Changing a minibinder against a DUF3558 domain-containing protein

The target is a DUF3558 domain-containing protein from Amycolatopsis.

Target sequence: MLATAALAGCSADKDGTPYPVETAATAASQSAKAAQLPQRPADLPLQGVDLCDLFPQVQLDAMKISSTPRQADSADGPVCVLDADREEPFHGYQVGAVTADLDEWITGARRKNSMTTEPKAIDGYPALTSYRAAADPADCTTLVGVAKGRTLTIRTFPITRGKLTQPQLCDMSAHAADLALQTLKARN

Starting binder sequence: MKVKIGDMEIELEKDGTFSGIGEIDFPPDELIEALKEAIEETKDPKTKESLEEALKDAEKKKKEKPDYILHVEIIPTSIGLVIIISLEPPD

Co-folded model of the target and the binder:
């Protein structure tokens, strides 16, 4: 594609002179991530859904949730917070619904250079995991494009620091996203 | 109970309700000062411990990237505050 030919232009700067190679490499990386996302098999409604009702008690038990799900406001709208604080390592989940297409985290206004995003499929739905790489990870969020302009978000964060690895946090958020999708599908 | 970090206040209700997740940006020295003040003002041992860990993290991040902004998120939980500090490049 033309962008690949433009990256060949980066080799024209062979003497090491500074050039905005980061911008061209960023655009190529964004395109590769977007190309890995599957088409969603169906739209799942998220507007008006009570996010604290996405997990029946059996699922809450499987996730080791020990608190009553709590509604809260966030910068991106209402969320539900779930605590797993009965068994170490203690952790929590923040469940959200954002009025945005999933690609806004890849190529749009929600992309940040500080965030690592990795494409995924969850039960055939396009998804991303998103986190800041760190030796002591602070969270991982799974984002699922459930409908046009509707992204389900599930953020897992440790309450007990230093015990959960980045892959564990991401796997936990992805598993919770899969459970939430099961609920949304059963209700449609 | 209220926890104040700079201009940000988070209220923790006795019945476990809370108004929201706190989110604010600080230059590193301002966050460090605000955390030291919050630690001195806080009587609750669990909250004080969370703030002290946040202070250590803020000092570490300032050392790693002194010109960066520190993005702070506060998530009240049933067993304490979770304080997440992230490095953000300056605009």

All structures and binding effects described here, however plausible, are computed predictions rather than measurements.

The first candidate makes two changes to the starting binder, V82E and E88H. The predicted call is a large loss of binding. In the same binder strand, V82 lies against the target's F157 and I159, while E88 hydrogen-bonds to the target's S114 and forms a salt bridge with its R132. The candidate cannot be placed reliably on the target, so its contacts are unknown. A charge on a hydrophobic patch and a lost ion pair are both plausible costs. The starting design remains the current lead.

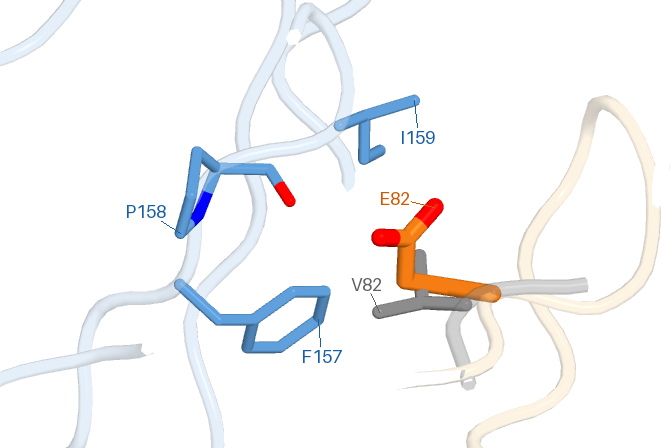
V82E beside the target's F157, P158 and I159, with the old side chain in gray, the new one in orange and target residues in blue. In every panel, a dashed line is a polar contact in that particular model; a bond that most other predictions lack is treated as absent in the text.

Under I21V and E23Q, predicted affinity goes down. The binder's loop residue I21 packs against the target's Q94 and shares a backbone hydrogen bond with its D73. Valine, one carbon shorter, keeps only a faint contact with D73. Q23 settles more closely against the target's A75, but the binder's F18 leaves the target's R70. A loosened loop probably outweighs the small gain, and neither change is kept.

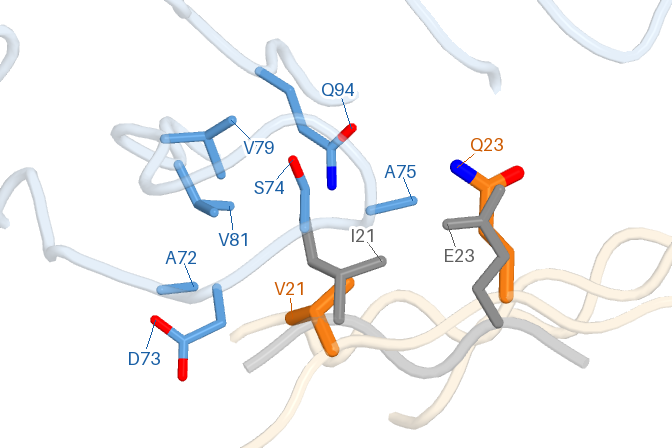
I21V and E23Q near the target's A72, D73, A75 and Q94.

Once I83E and E88R are in the sequence, affinity is expected to be lower. The binder's I83 only grazes the target's R161, whereas E83 gains a salt bridge and a backbone hydrogen bond to it. At binder position 88, however, arginine gives up the bonds to the target's S114 and R132 and brings a positive charge up against R132. That repulsion may more than cancel the new ion pair. The current lead stands.

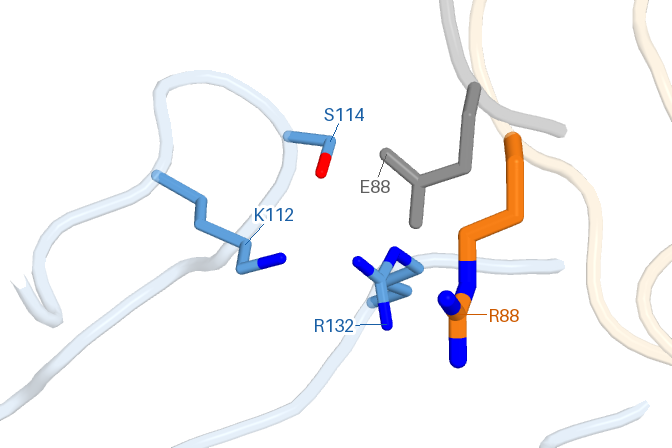
E88R with the target's K112, S114 and R132.

The next candidate pairs V82Y with L87Y, and the predicted call is little difference in binding. Y82 retains the valine's contacts with the target's F157 and I159, extends to its P158 and R161, and hydrogen-bonds to the backbone of its A138. Binder position 87 stays at the margin with either side chain. The site seems to have room for an aromatic ring, but the added contacts bring no net benefit, and neither change is carried forward.

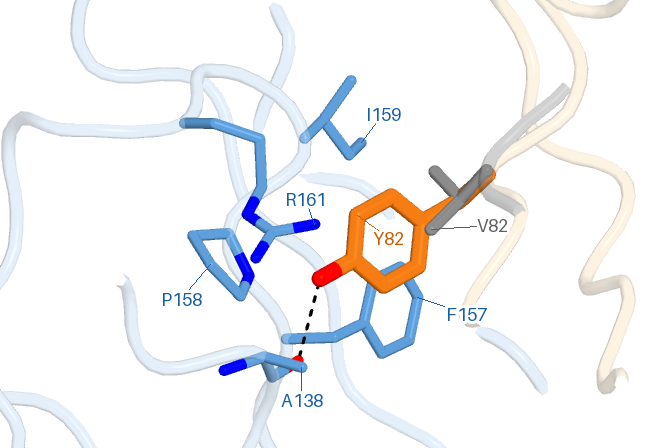
V82Y among the target's A138, F157, P158, I159 and R161.

Under F18I and T77G, modelled affinity drops sharply. The binder's F18 ring covers the target's R70, A72 and V81, of which isoleucine holds only A72, and the backbone bond from binder I21 to target D73 disappears. In another loop, glycine removes the side chain that T77 rests on the target's F157 and I159. Both changes strip away packing, so either could be responsible. The current lead is unchanged.

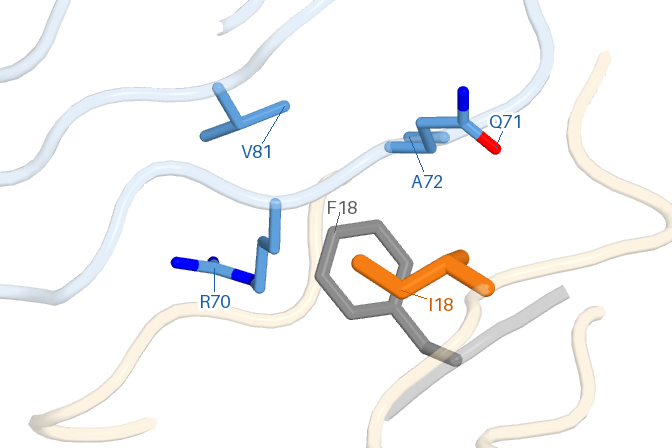
F18I next to the target's R70, Q71, A72 and V81.

Once G20K and L87P are in place, affinity is predicted to be higher. Neither new side chain does much directly: K20 only brushes the target's D73, and P87 gives up the leucine's faint contacts with its S114 and R132. Nearby, though, the binder's S19 gains a backbone hydrogen bond with D73, and its F18 shifts from the target's R70 to Q71. Replacing a flexible glycine may help the loop align with the target's strand, although the proline could also contribute. This candidate becomes the current lead.

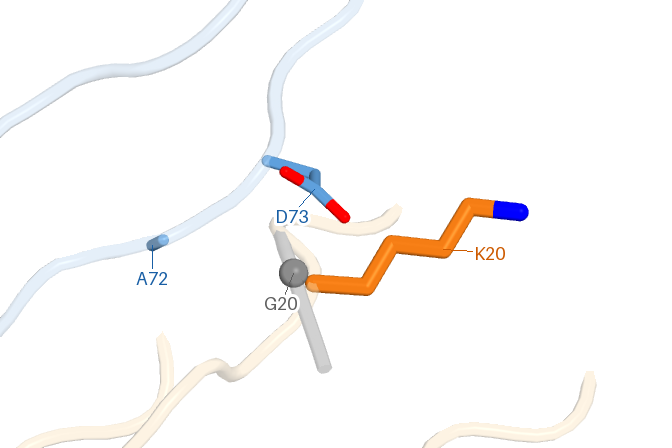
G20K near the target's A72 and D73.

With K20F and S78L, the predicted call is essentially unchanged binding. F20 lies more fully against the target's D73 than the lysine does. The binder's S78 hydrogen-bonds to the target's D83 and D85. Leucine keeps only the backbone bond to D83, but packs against that residue and the target's R70. Added packing may make up for the lost polar contacts, and the lysine's charge appears dispensable. The current lead keeps K20 and S78.

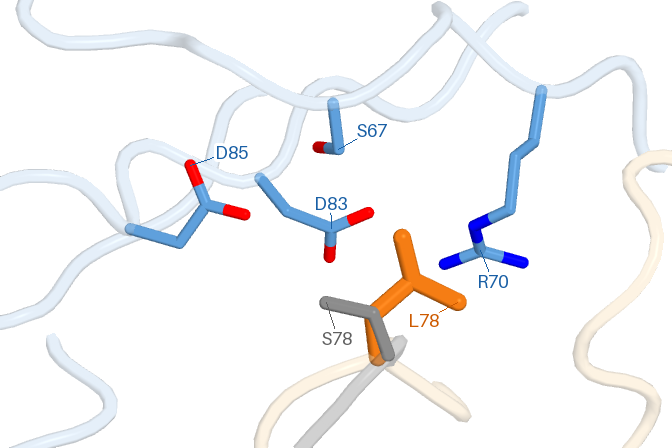
S78L with the target's S67, R70, D83 and D85.

Under S19T and T77W, predicted affinity falls steeply. The binder's S19 hydrogen-bonds to the target's R70 and to the backbone of its Q71 and D73, and threonine keeps only the D73 bond. W77 leaves the target's F157 and spreads over its D83, D85, F90 and I159, while the binder's I79 loses its hold on the last three. The bulky ring appears to displace a well-placed neighbor. Both changes are dropped.

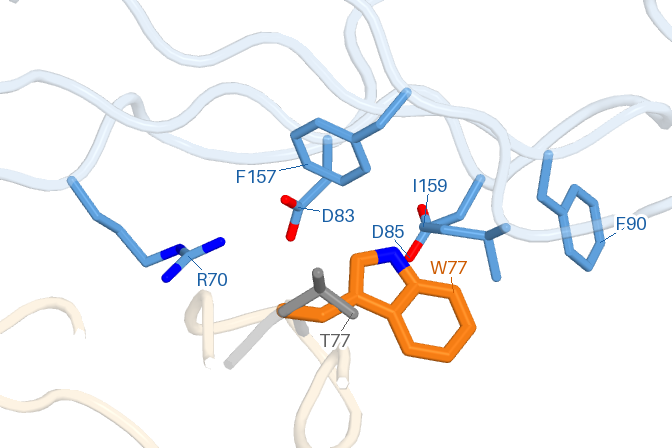
T77W among the target's R70, D83, D85, F90, F157 and I159.

Once I84L and E88F are introduced, affinity is expected to stay about the same. The binder's I84 sits loosely by the target's A138, R155 and F157, and leucine packs more firmly on F157. F88 trades the glutamate's polar bonds for packing against the target's R132, while the binder's K60 gains a salt bridge with the target's D136. The ion pair at position 88 thus seems replaceable when other contacts compensate. The current lead stays.

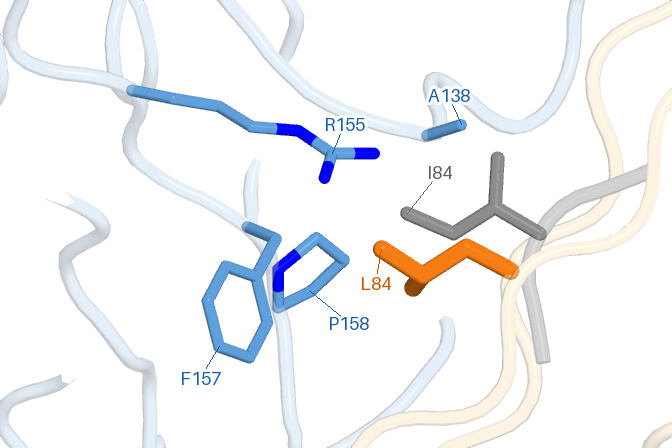
I84L beside the target's A138, R155, F157 and P158.

For E53D with I84A, the predicted call is much weaker binding. In a binder helix, position 53 makes only glancing contact with the target's R161 as either acid. A84 remains loosely near the target's A138 and R155 but no longer reaches F157. Such small differences in contact do not explain so large a loss, though alanine may leave a cavity or support the binder's strand less well. Neither change is retained.

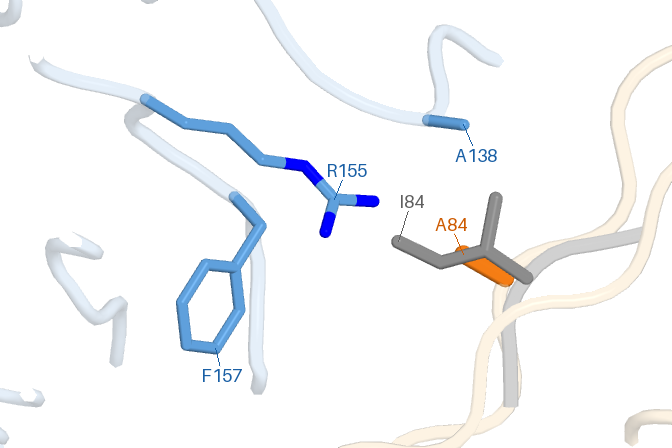
I84A near the target's A138, R155 and F157.

Under I75T and I84V, computed affinity goes down a long way. The binder's strand residue I75 packs on the target's F157. Threonine preserves that contact and adds a hydrogen bond to the target's R155, while V84 rests on the target's A138 rather than reaching toward F157. Both side chains shrink and one turns polar, so a thinner hydrophobic cover around F157 is a likely cost, which the new bond does not repay. The current lead holds.

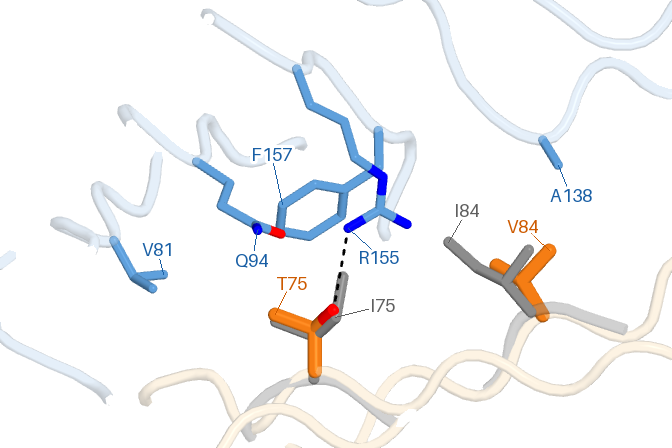
I75T and I84V with the target's V81, Q94, A138, R155 and F157.

Once S19T and E73P are in the sequence, predicted affinity is lower. T19 again loses the bonds to the target's R70 and Q71, although the binder's F18 moves back onto the target's R70, A72 and V81. Proline removes the salt bridge between the binder's E73 and the target's R155 and, lacking a backbone NH, may also disturb its own strand. Either change could account for the decline, and both are set aside.

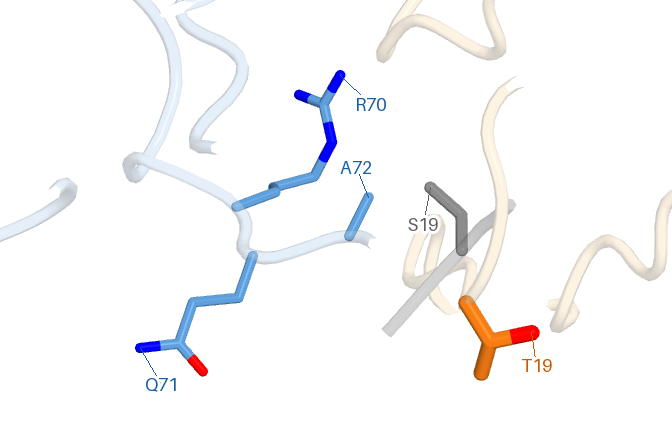
S19T beside the target's R70, Q71 and A72.

The candidate with S19Y and G80E draws a predicted call of stronger binding. Y19 gives up the serine's hydrogen bonds and packs against the target's R70, a pairing that suits an aromatic ring and an arginine. E80 reaches the target's I159, presumably with its methylene groups, where glycine makes no lasting contact. The binder's P87 also gains a backbone hydrogen bond to the target's R132. The new packing probably helps, though the two changes cannot be credited separately. This candidate is now the current lead.

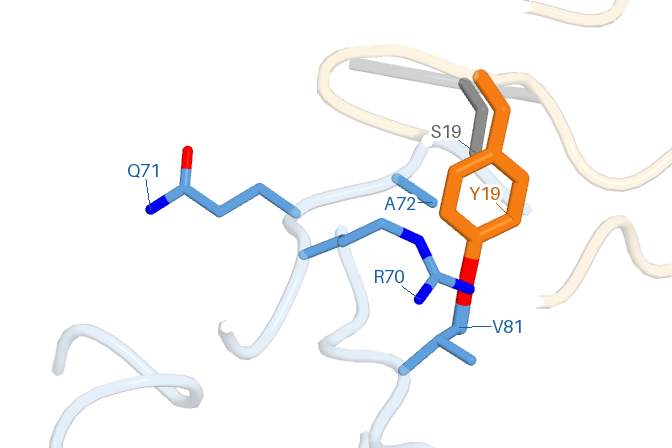
S19Y with the target's R70, Q71, A72 and V81.

Under I21V and E88M, expected affinity decreases. V21 again loses the backbone bond to the target's D73, along with the isoleucine's packing on its A72 and Q94. In the current lead, E88 forms salt bridges with the target's K112 and R132, and neutral methionine hardly engages either. Both candidates containing V21 fare worse, which suggests that the full isoleucine matters, although each also carries another change. The current lead keeps I21 and E88.

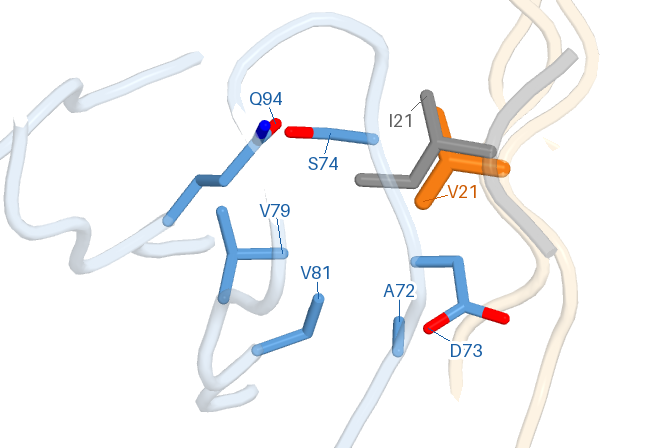
I21V near the target's A72, D73, V81 and Q94.

Once I79Q and E88N are made, affinity is predicted to be far lower. The binder's I79 lies across the target's D85, F90 and I159. Glutamine stays on the first two and hydrogen-bonds to D85, but loses I159. N88 offers one hydrogen bond to the target's R132 in place of two salt bridges. The new bonds appear to be poor substitutes for hydrophobic packing and paired charges, and neither change is adopted.

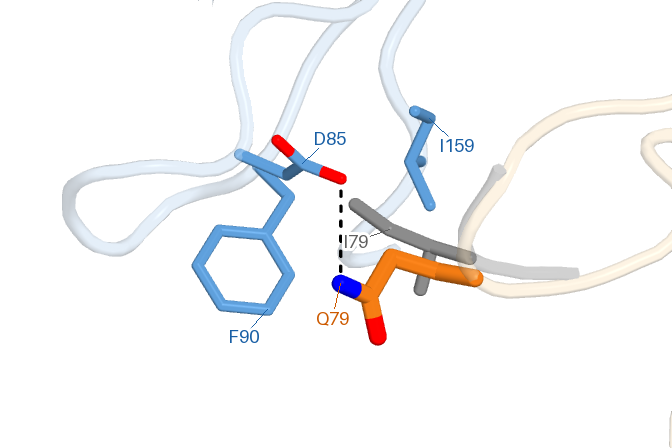
I79Q against the target's D85, F90 and I159.

For I75V with P89E, the predicted call is reduced binding. V75 still packs on the target's F157, and E89 just reaches the target's N113, where the proline has no stable contact. The binder's S78 also packs less closely on the target's D83. These contacts explain little, though a shorter side chain at binder position 75 may fill its site less well, as with threonine earlier. The current lead is retained.

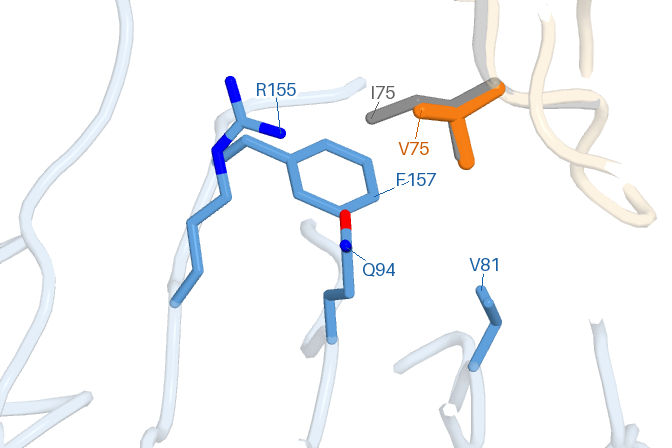
I75V with the target's V81, Q94, R155 and F157.

The best design overall carries G20K, L87P, S19Y and G80E. It is predicted to bind far better than the starting design, with a confidently modelled interface.

Final binder sequence: MKVKIGDMEIELEKDGTFYKIGEIDFPPDELIEALKEAIEETKDPKTKESLEEALKDAEKKKKEKPDYILHVEIIPTSIELVIIISPEPPD

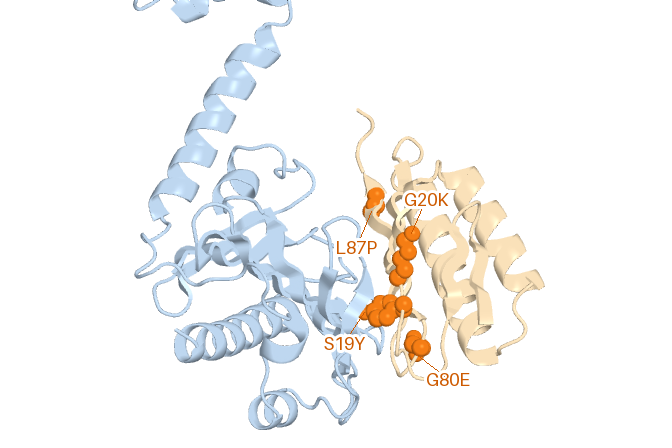
The whole final complex, with the target in pale blue, the binder in pale orange and the side chains that differ from the start as orange spheres.

Because the changes come in pairs, lessons about single positions remain inferences. The predictions favor a binder that covers the target's hydrophobic F157, I159 and F90, using isoleucine at 75 and 79, a modest side chain such as threonine at 77, and valine or tyrosine at 82. Position 84 appears to need the bulk of isoleucine or leucine. Along the target's strand from R70 to D73, the predictions favor binder F18, Y19, a residue other than glycine at 20, and I21 with its backbone hydrogen bond.

Around these contacts, the favored design places binder E73 against target R155, E88 against target K112 and R132, E80 on target I159, and S78 between target D83 and D85, with proline at 87. Leucine at 78 and phenylalanine at 88 are tolerated in the pairs tried. The predictions argue against shrinking the hydrophobic side chains or making them polar, against glycine or tryptophan at 77, against threonine at 19, and against a positive charge facing the target's R132.